Side-chain replacements in a minibinder against shikimate kinase

Our target is shikimate kinase from Acidobacteriota: MVRLVGPGGSGKTTTGALLAARLGVSFVDLDRCFSERVGDISEFIKEHGYHNYARENIENYCWLLLQENRPGVMALSSGFMTYEPNAHPQYSRVRSEVELCPNTFALLPSFDREVCVFETVRRQIARPFARSGSKEEVTIRARFEVYMAMPVRNVETMRPARAVVDELVAALGAENHEFSTPNGLIPSADEEEMDARKRSMV

We start from this 84-residue minibinder: MTPEEMVKEVIKKAEASDDPEERLEIYKEFFKKIMEYMSTRVFSRAARLLLEYLKKTDQKLYEAVFDFLIELLLDDFADKLNSQ

Modelled complex:
Amino acid sequence: MVRLVGPGGSGKTTTGALLAARLGVSFVDLDRCFSERVGDISEFIKEHGYHNYARENIENYCWLLLQENRPGVMALSSGFMTYEPNAHPQYSRVRSEVELCPNTFALLPSFDREVCVFETVRRQIARPFARSGSKEEVTIRARFEVYMAMPVRNVETMRPARAVVDELVAALGAENHEFSTPNGLIPSADEEEMDARKRSMV
Amino acid sequence: MTPEEMVKEVIKKAEASDDPEERLEIYKEFFKKIMEYMSTRVFSRAARLLLEYLKKTDQKLYEAVFDFLIELLLDDFADKLNSQ
């Protein structure tokens, strides 16, 4: 299973869906799964608090791993790797499993700290209620350090989505031959464009 | 026997005891046997049904059973990595 981690707005969902289509495997967005299985994330946090949301989302992640048909590619929630250690009794083991898996990738707008933080802050300021750029910047900057310190492969996403997916496919081929499609099962350029149109039509 | 029937029977067996630790052990043994002798489809279906039931009826037991299922999952994953 390929896991995509990273800050909000790094393109995990778009990249994950395209990657899954290229590999001929299923894609799951953890936030969408939470919304379908539990309820609206913002409403849940408002009613139950962030700590209880984190606990419930850890269980949501583990529930997906318990399923017979595990996702081929999963986009994790933007805060998943940054929860408090006591969010769930199994969180430290779950977090370690994600970090140590060779098929886990951190998607970042840029490896340059200032470019990454600026772009992430810019995207967050577009939200209805969060207008304090300096406080959000401190949080975003701290999370950048977490992502860059993780023992996982980092991938820049301020590029065409096809280039990002090509890099991920190449990285997966180097680590795991089982994701290769030796008999021409890799989608053609036309199929990739059709998949992109289907995604945009959601 | 269907996963639905299996879950109804294990609930009946566990609820015959008033001891929370005995109830938990009954559920642990149930899932160990399914993991060992049955398909992943049966395991996943039984896990869903029991966890949904316990979340409504016994929150502490729900948490303990789910923690055990996560432990089984992580131990199995670690074993497969070490055997490579």

Every structure and binding effect here comes from computation rather than measurement.

We begin with I70K, in the binder's fourth helix, and the change seems to hurt predicted binding. A branched hydrocarbon gives way to a long, positively charged side chain. Neither version can be placed reliably on the target, so contacts cannot tell us why. The starting design remains the template, meaning the best design so far, on which each candidate is built.

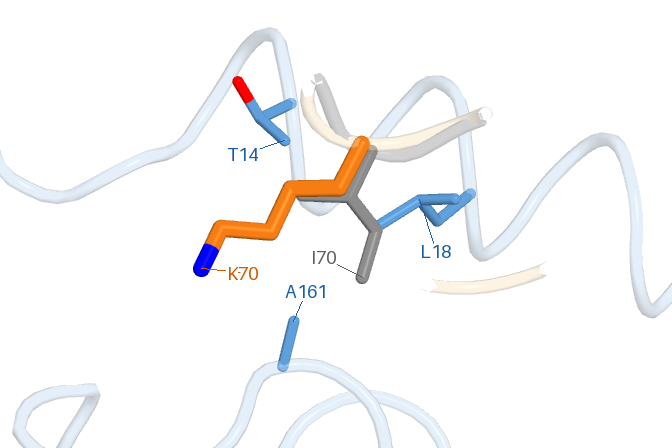
I70K, with the old binder laid onto the new pose, showing the old side chain in gray, the new one in orange, and target Thr14, Leu18 and Ala161 in blue. Each close-up shows one of several predicted models, with close polar atoms joined by dashes; some don't hold up in repeat predictions, and the text doesn't count them.

Next comes R41K, in the third helix, and this variant's predicted grip is about the same as before. Lysine preserves the positive charge, which may be why little changes, but the binding geometry is still uncertain. We keep arginine.

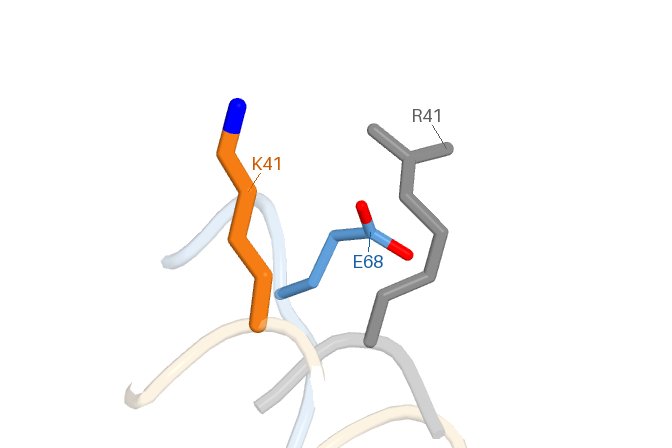
R41K, shown with target Glu68.

In simulations of the complex, the F66H variant is predicted to bind less favorably than the template. Histidine puts a smaller, more polar ring on the fourth helix, though we have no dependable contacts with which to interpret that.

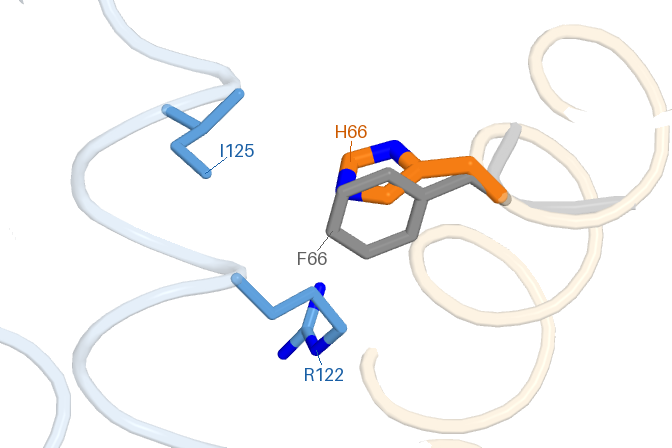
F66H, with the old binder laid onto the new pose, and target Arg122 and Ile125.

At the same position, the F66D change seems to weaken modelled binding. Again the placement is unresolved. Since both polar replacements do worse, we might infer that the hydrophobic ring of phenylalanine is useful, and it stays.

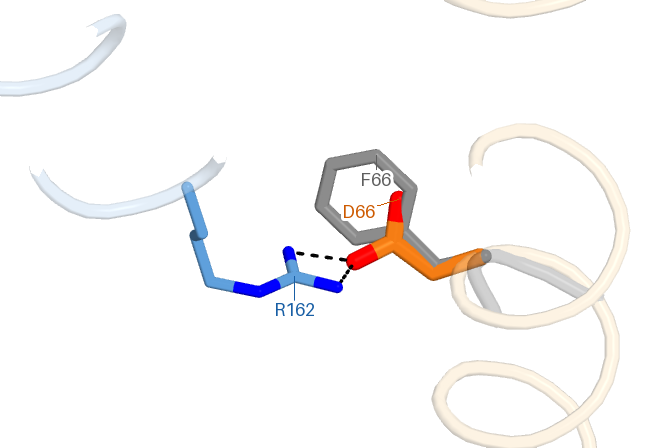
F66D, with the old binder laid onto the new pose, and target Arg162.

With L51I, in the third helix, the expected grip on the target is looser than before. Isoleucine branches closer to the backbone and is generally less comfortable in a helix than leucine. That is only a possible reason, since neither complex is well defined.

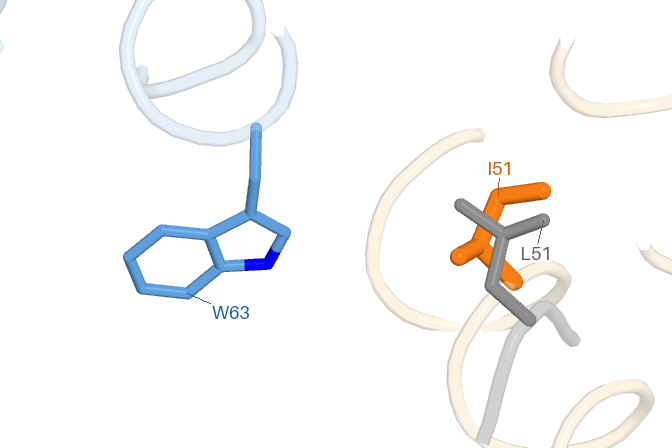
L51I, shown with target Trp63.

Now take E71D, in the fourth helix. In simulations, this candidate is predicted to bind far more favorably than the template. For the first time, the binder has a credible position on the target. Its Asp71 forms a hydrogen bond with target Gln90, and both a salt bridge and a backbone hydrogen bond with target Arg93. Aspartate has glutamate's charge on a side chain one carbon shorter, so the gain plausibly comes from holding that charge at a more suitable distance, with less flexibility. This becomes the template.

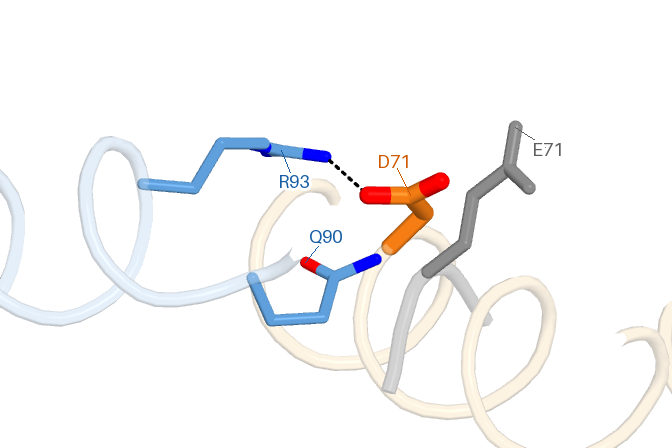
E71D, shown with target Gln90 and Arg93.

The K55Y change, in the third helix, seems to hurt predicted binding badly. The binder's Lys55 only grazes target Glu59, yet with tyrosine there the complex loses its defined arrangement. Perhaps a positive charge near that acid matters, or perhaps the ring is too bulky. Such a light contact does not by itself explain so large an effect.

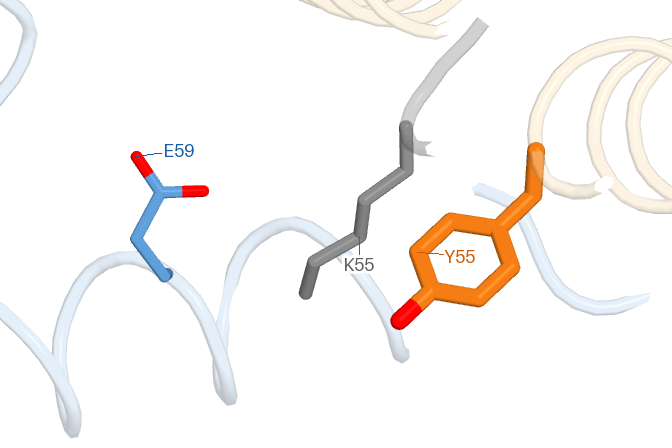
K55Y, shown with target Glu59.

The I70T variant's computed grip is much looser than the template's. We can now see the binder's Ile70 resting against target Cys62, Leu66 and Gln90, whereas the threonine version has no reliable placement. Threonine is smaller and carries a hydroxyl. Together with the earlier lysine result, this suggests that the partly hydrophobic patch prefers a substantial nonpolar partner.

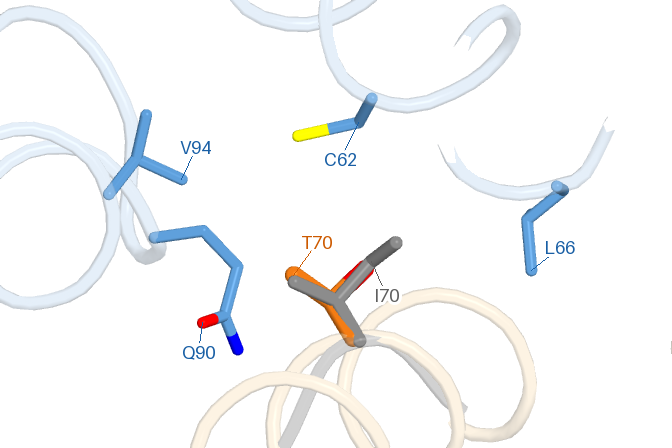
I70T, with the variant laid onto the earlier design's pose, and target Cys62, Leu66, Gln90 and Val94.

In the modelled complex, R48V, on the third helix, binds about as favorably as the template. The binder's Arg48 lies against target Trp63 and Leu66 and donates a hydrogen bond to the backbone of that tryptophan. Valine retains only the packing with the tryptophan. Elsewhere, binder Ser44 and Tyr62 lose their respective hydrogen bonds to the target's Gln67 backbone and Trp63, and binder Arg45 loses its salt bridge to target Glu68. Apparently these links add little overall, or something offsets their loss. The template is unchanged.

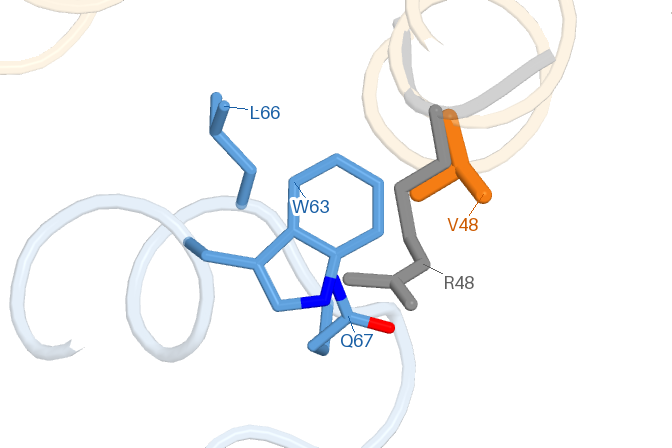
R48V, shown with target Trp63, Leu66 and Gln67.

Back on the fourth helix, L74Y appears to reduce predicted affinity. The binder's Leu74 fits against target Arg93, Val94 and Glu97. Tyrosine keeps the two charged neighbors but exchanges target Val94 for Leu65. Meanwhile, binder Ser44 moves its hydrogen bond from the backbone of target Gln67 to that of Glu68, and binder Arg45 loses its packing and salt bridge with that glutamate. The larger ring may be nudging the whole binder, and leucine stays.

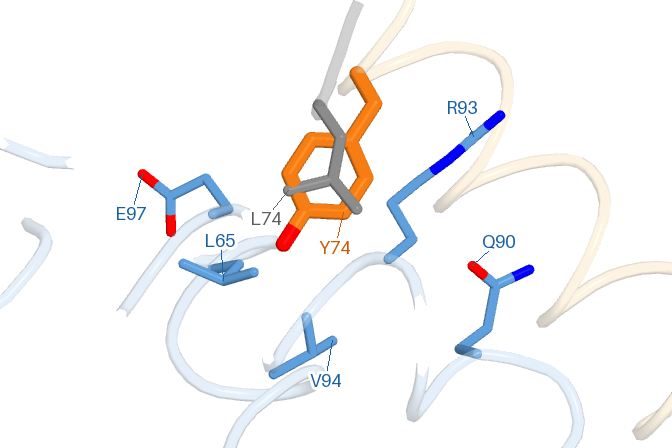
L74Y, shown with target Leu65, Gln90, Arg93, Val94 and Glu97.

For D75P, one residue along, the predicted grip is far looser than before. The binder's Asp75 makes a salt bridge with target Arg93, while the proline candidate cannot be positioned with any certainty. Proline removes the charge and also lacks the backbone hydrogen that a helix needs for its internal bonding. Either could contribute.

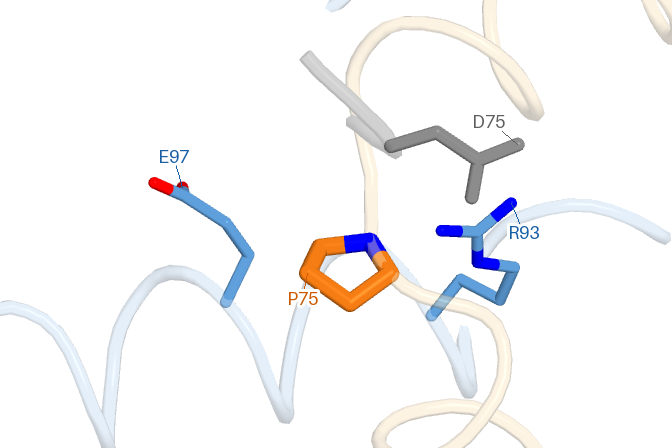
D75P, with the variant laid onto the earlier design's pose, and target Arg93 and Glu97.

From simulations of the complex, the L73V variant is expected to bind more favorably than the template. Leucine at this fourth-helix position presses on target Leu65, whereas valine just brushes target Leu65, Leu66 and Arg70. Binder Phe77 now reaches target Leu65, and binder Ser44 settles against target Gln67. In exchange, binder Arg45 gives up its packing and salt bridge with target Glu68, and binder Arg48 leaves target Leu66. One reading is that a smaller side chain lets its neighbors fit better. We carry valine forward alongside E71D.

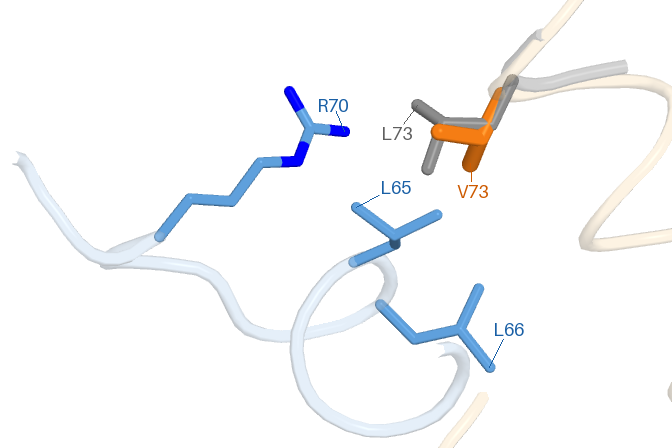
L73V, shown with target Leu65, Leu66 and Arg70.

A turn farther along, the F77Y change seems to harm computed binding. The binder's Phe77 contacts target Leu65, Arg70 and Glu97. Tyrosine gains a hydrogen bond to the arginine and still leans on it, but loses the other two, and binder Leu81 comes away from target Pro102. The new bond apparently does not repay the lost packing, so we keep phenylalanine.

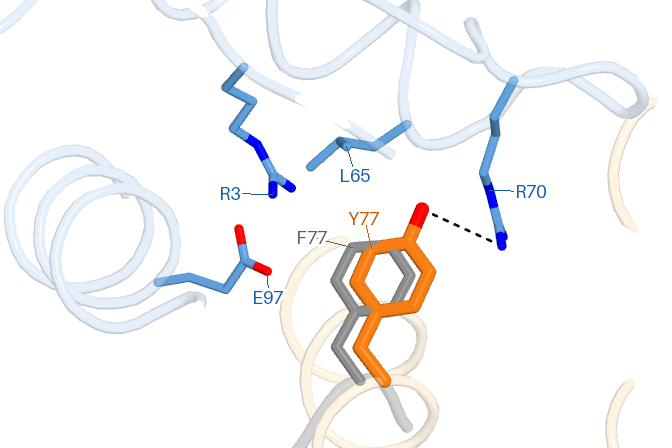
F77Y, shown with target Arg3, Leu65, Arg70 and Glu97.

The V73N variant's expected hold on the target is much weaker than before. Valine's light contacts with target Leu65, Leu66 and Arg70 give way to an unresolved complex. Asparagine probably suits those leucines poorly, because its amide wants hydrogen-bonding partners, and it is also a weak helix former. A smaller residue seems useful here provided it stays nonpolar.

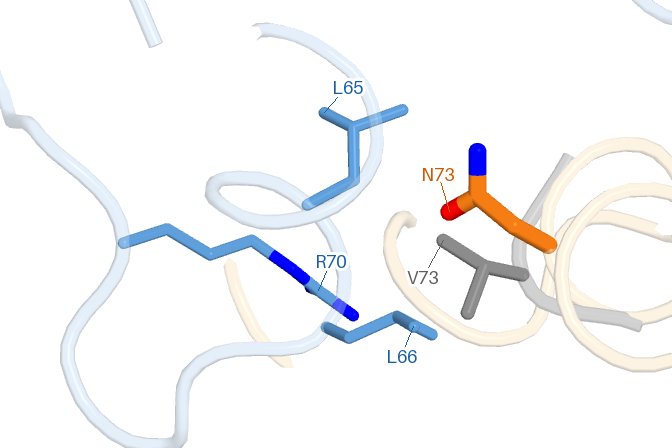
V73N, with the variant laid onto the earlier design's pose, and target Leu65, Leu66 and Arg70.

In the simulated complex, D75Q is predicted to bind far less favorably than the template. The salt bridge from binder Asp75 to target Arg93 disappears, and glutamine finds no lasting partner. Binder Asp71 gains packing against that arginine, while binder Lys55 loses a salt bridge that it makes with target Glu59 in the current template. Glutamine is comfortable in helices, so this result and the proline result together point toward the negative charge as what matters.

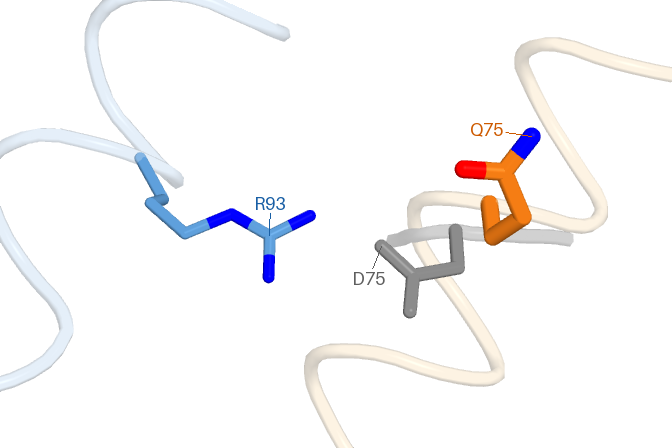
D75Q, shown with target Arg93.

The D67N change, also on the fourth helix, seems to help predicted binding. Both aspartate and asparagine lie against target Gln90 and share a backbone hydrogen bond with it, so the contacts do not explain the gain. Possibly a neutral amide is easier to withdraw from water than a charge with no salt bridge to the target. This candidate becomes the template.

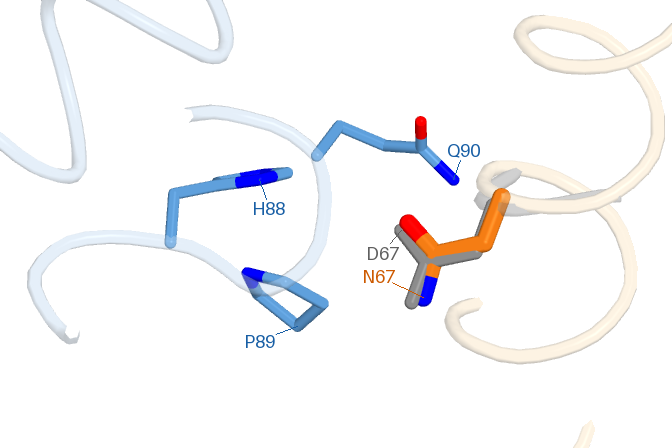
D67N, shown with target His88, Pro89 and Gln90.

With L74F, the modelled grip is looser than before. In this template, binder Leu74 contacts target Arg93 and Glu97, and phenylalanine adds target Leu65 and Val94. However, binder Phe77 loses its packing with target Leu65 and Arg70, as does binder Asn67 with target Gln90. As with tyrosine, a ring here seems to make its own contacts at the expense of others.

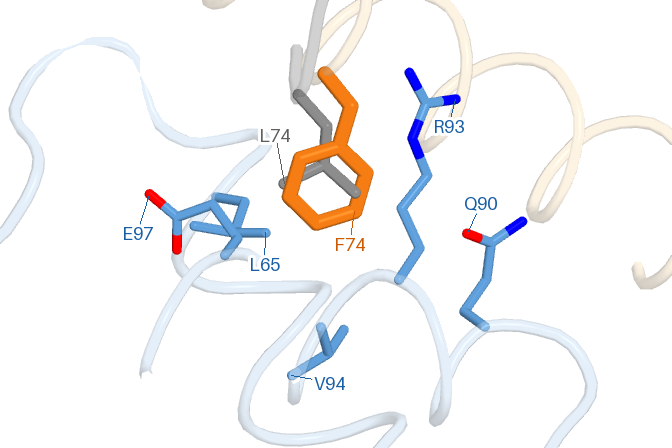
L74F, shown with target Leu65, Gln90, Arg93, Val94 and Glu97.

The best design overall is therefore D67N/E71D/L73V, which has a confidently modelled interface and is predicted to bind far better than the start. Here is its sequence: MTPEEMVKEVIKKAEASDDPEERLEIYKEFFKKIMEYMSTRVFSRAARLLLEYLKKTDQKLYEAVFNFLIDLVLDDFADKLNSQ

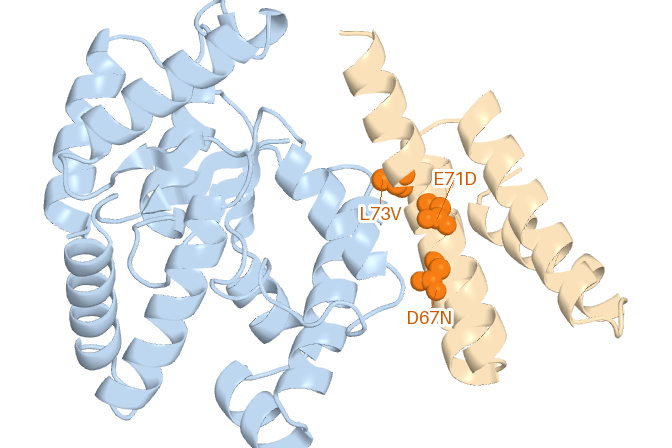
The whole final complex, with the target in pale blue, the binder in pale orange, and the D67N/E71D/L73V side chains as orange spheres.

So what does this target want from a binder? The predictions favor an interface carried mainly by the binder's fourth helix. Its polar anchor is a pair of short acids, Asp71 and Asp75, facing target Arg93, with a neutral Asn67 beside target Gln90. They also favor hydrophobic binder residues, Phe66 and Ile70, over target Cys62 and Leu66, and Phe77 against target Leu65. Size matters in between, where the binder does best with a compact valine at 73 and leucine at 74. On its third helix, the preferred residues are Leu51 against target Trp63 and Lys55 near target Glu59.

The predictions argue against polar replacements at binder positions 66, 70 and 73, aromatic rings at 55 and 74, an added hydroxyl at 77, a longer acid at 71, and loss of the charge at 75. Above all, they favor side chains that fit without costing their neighbors good contacts.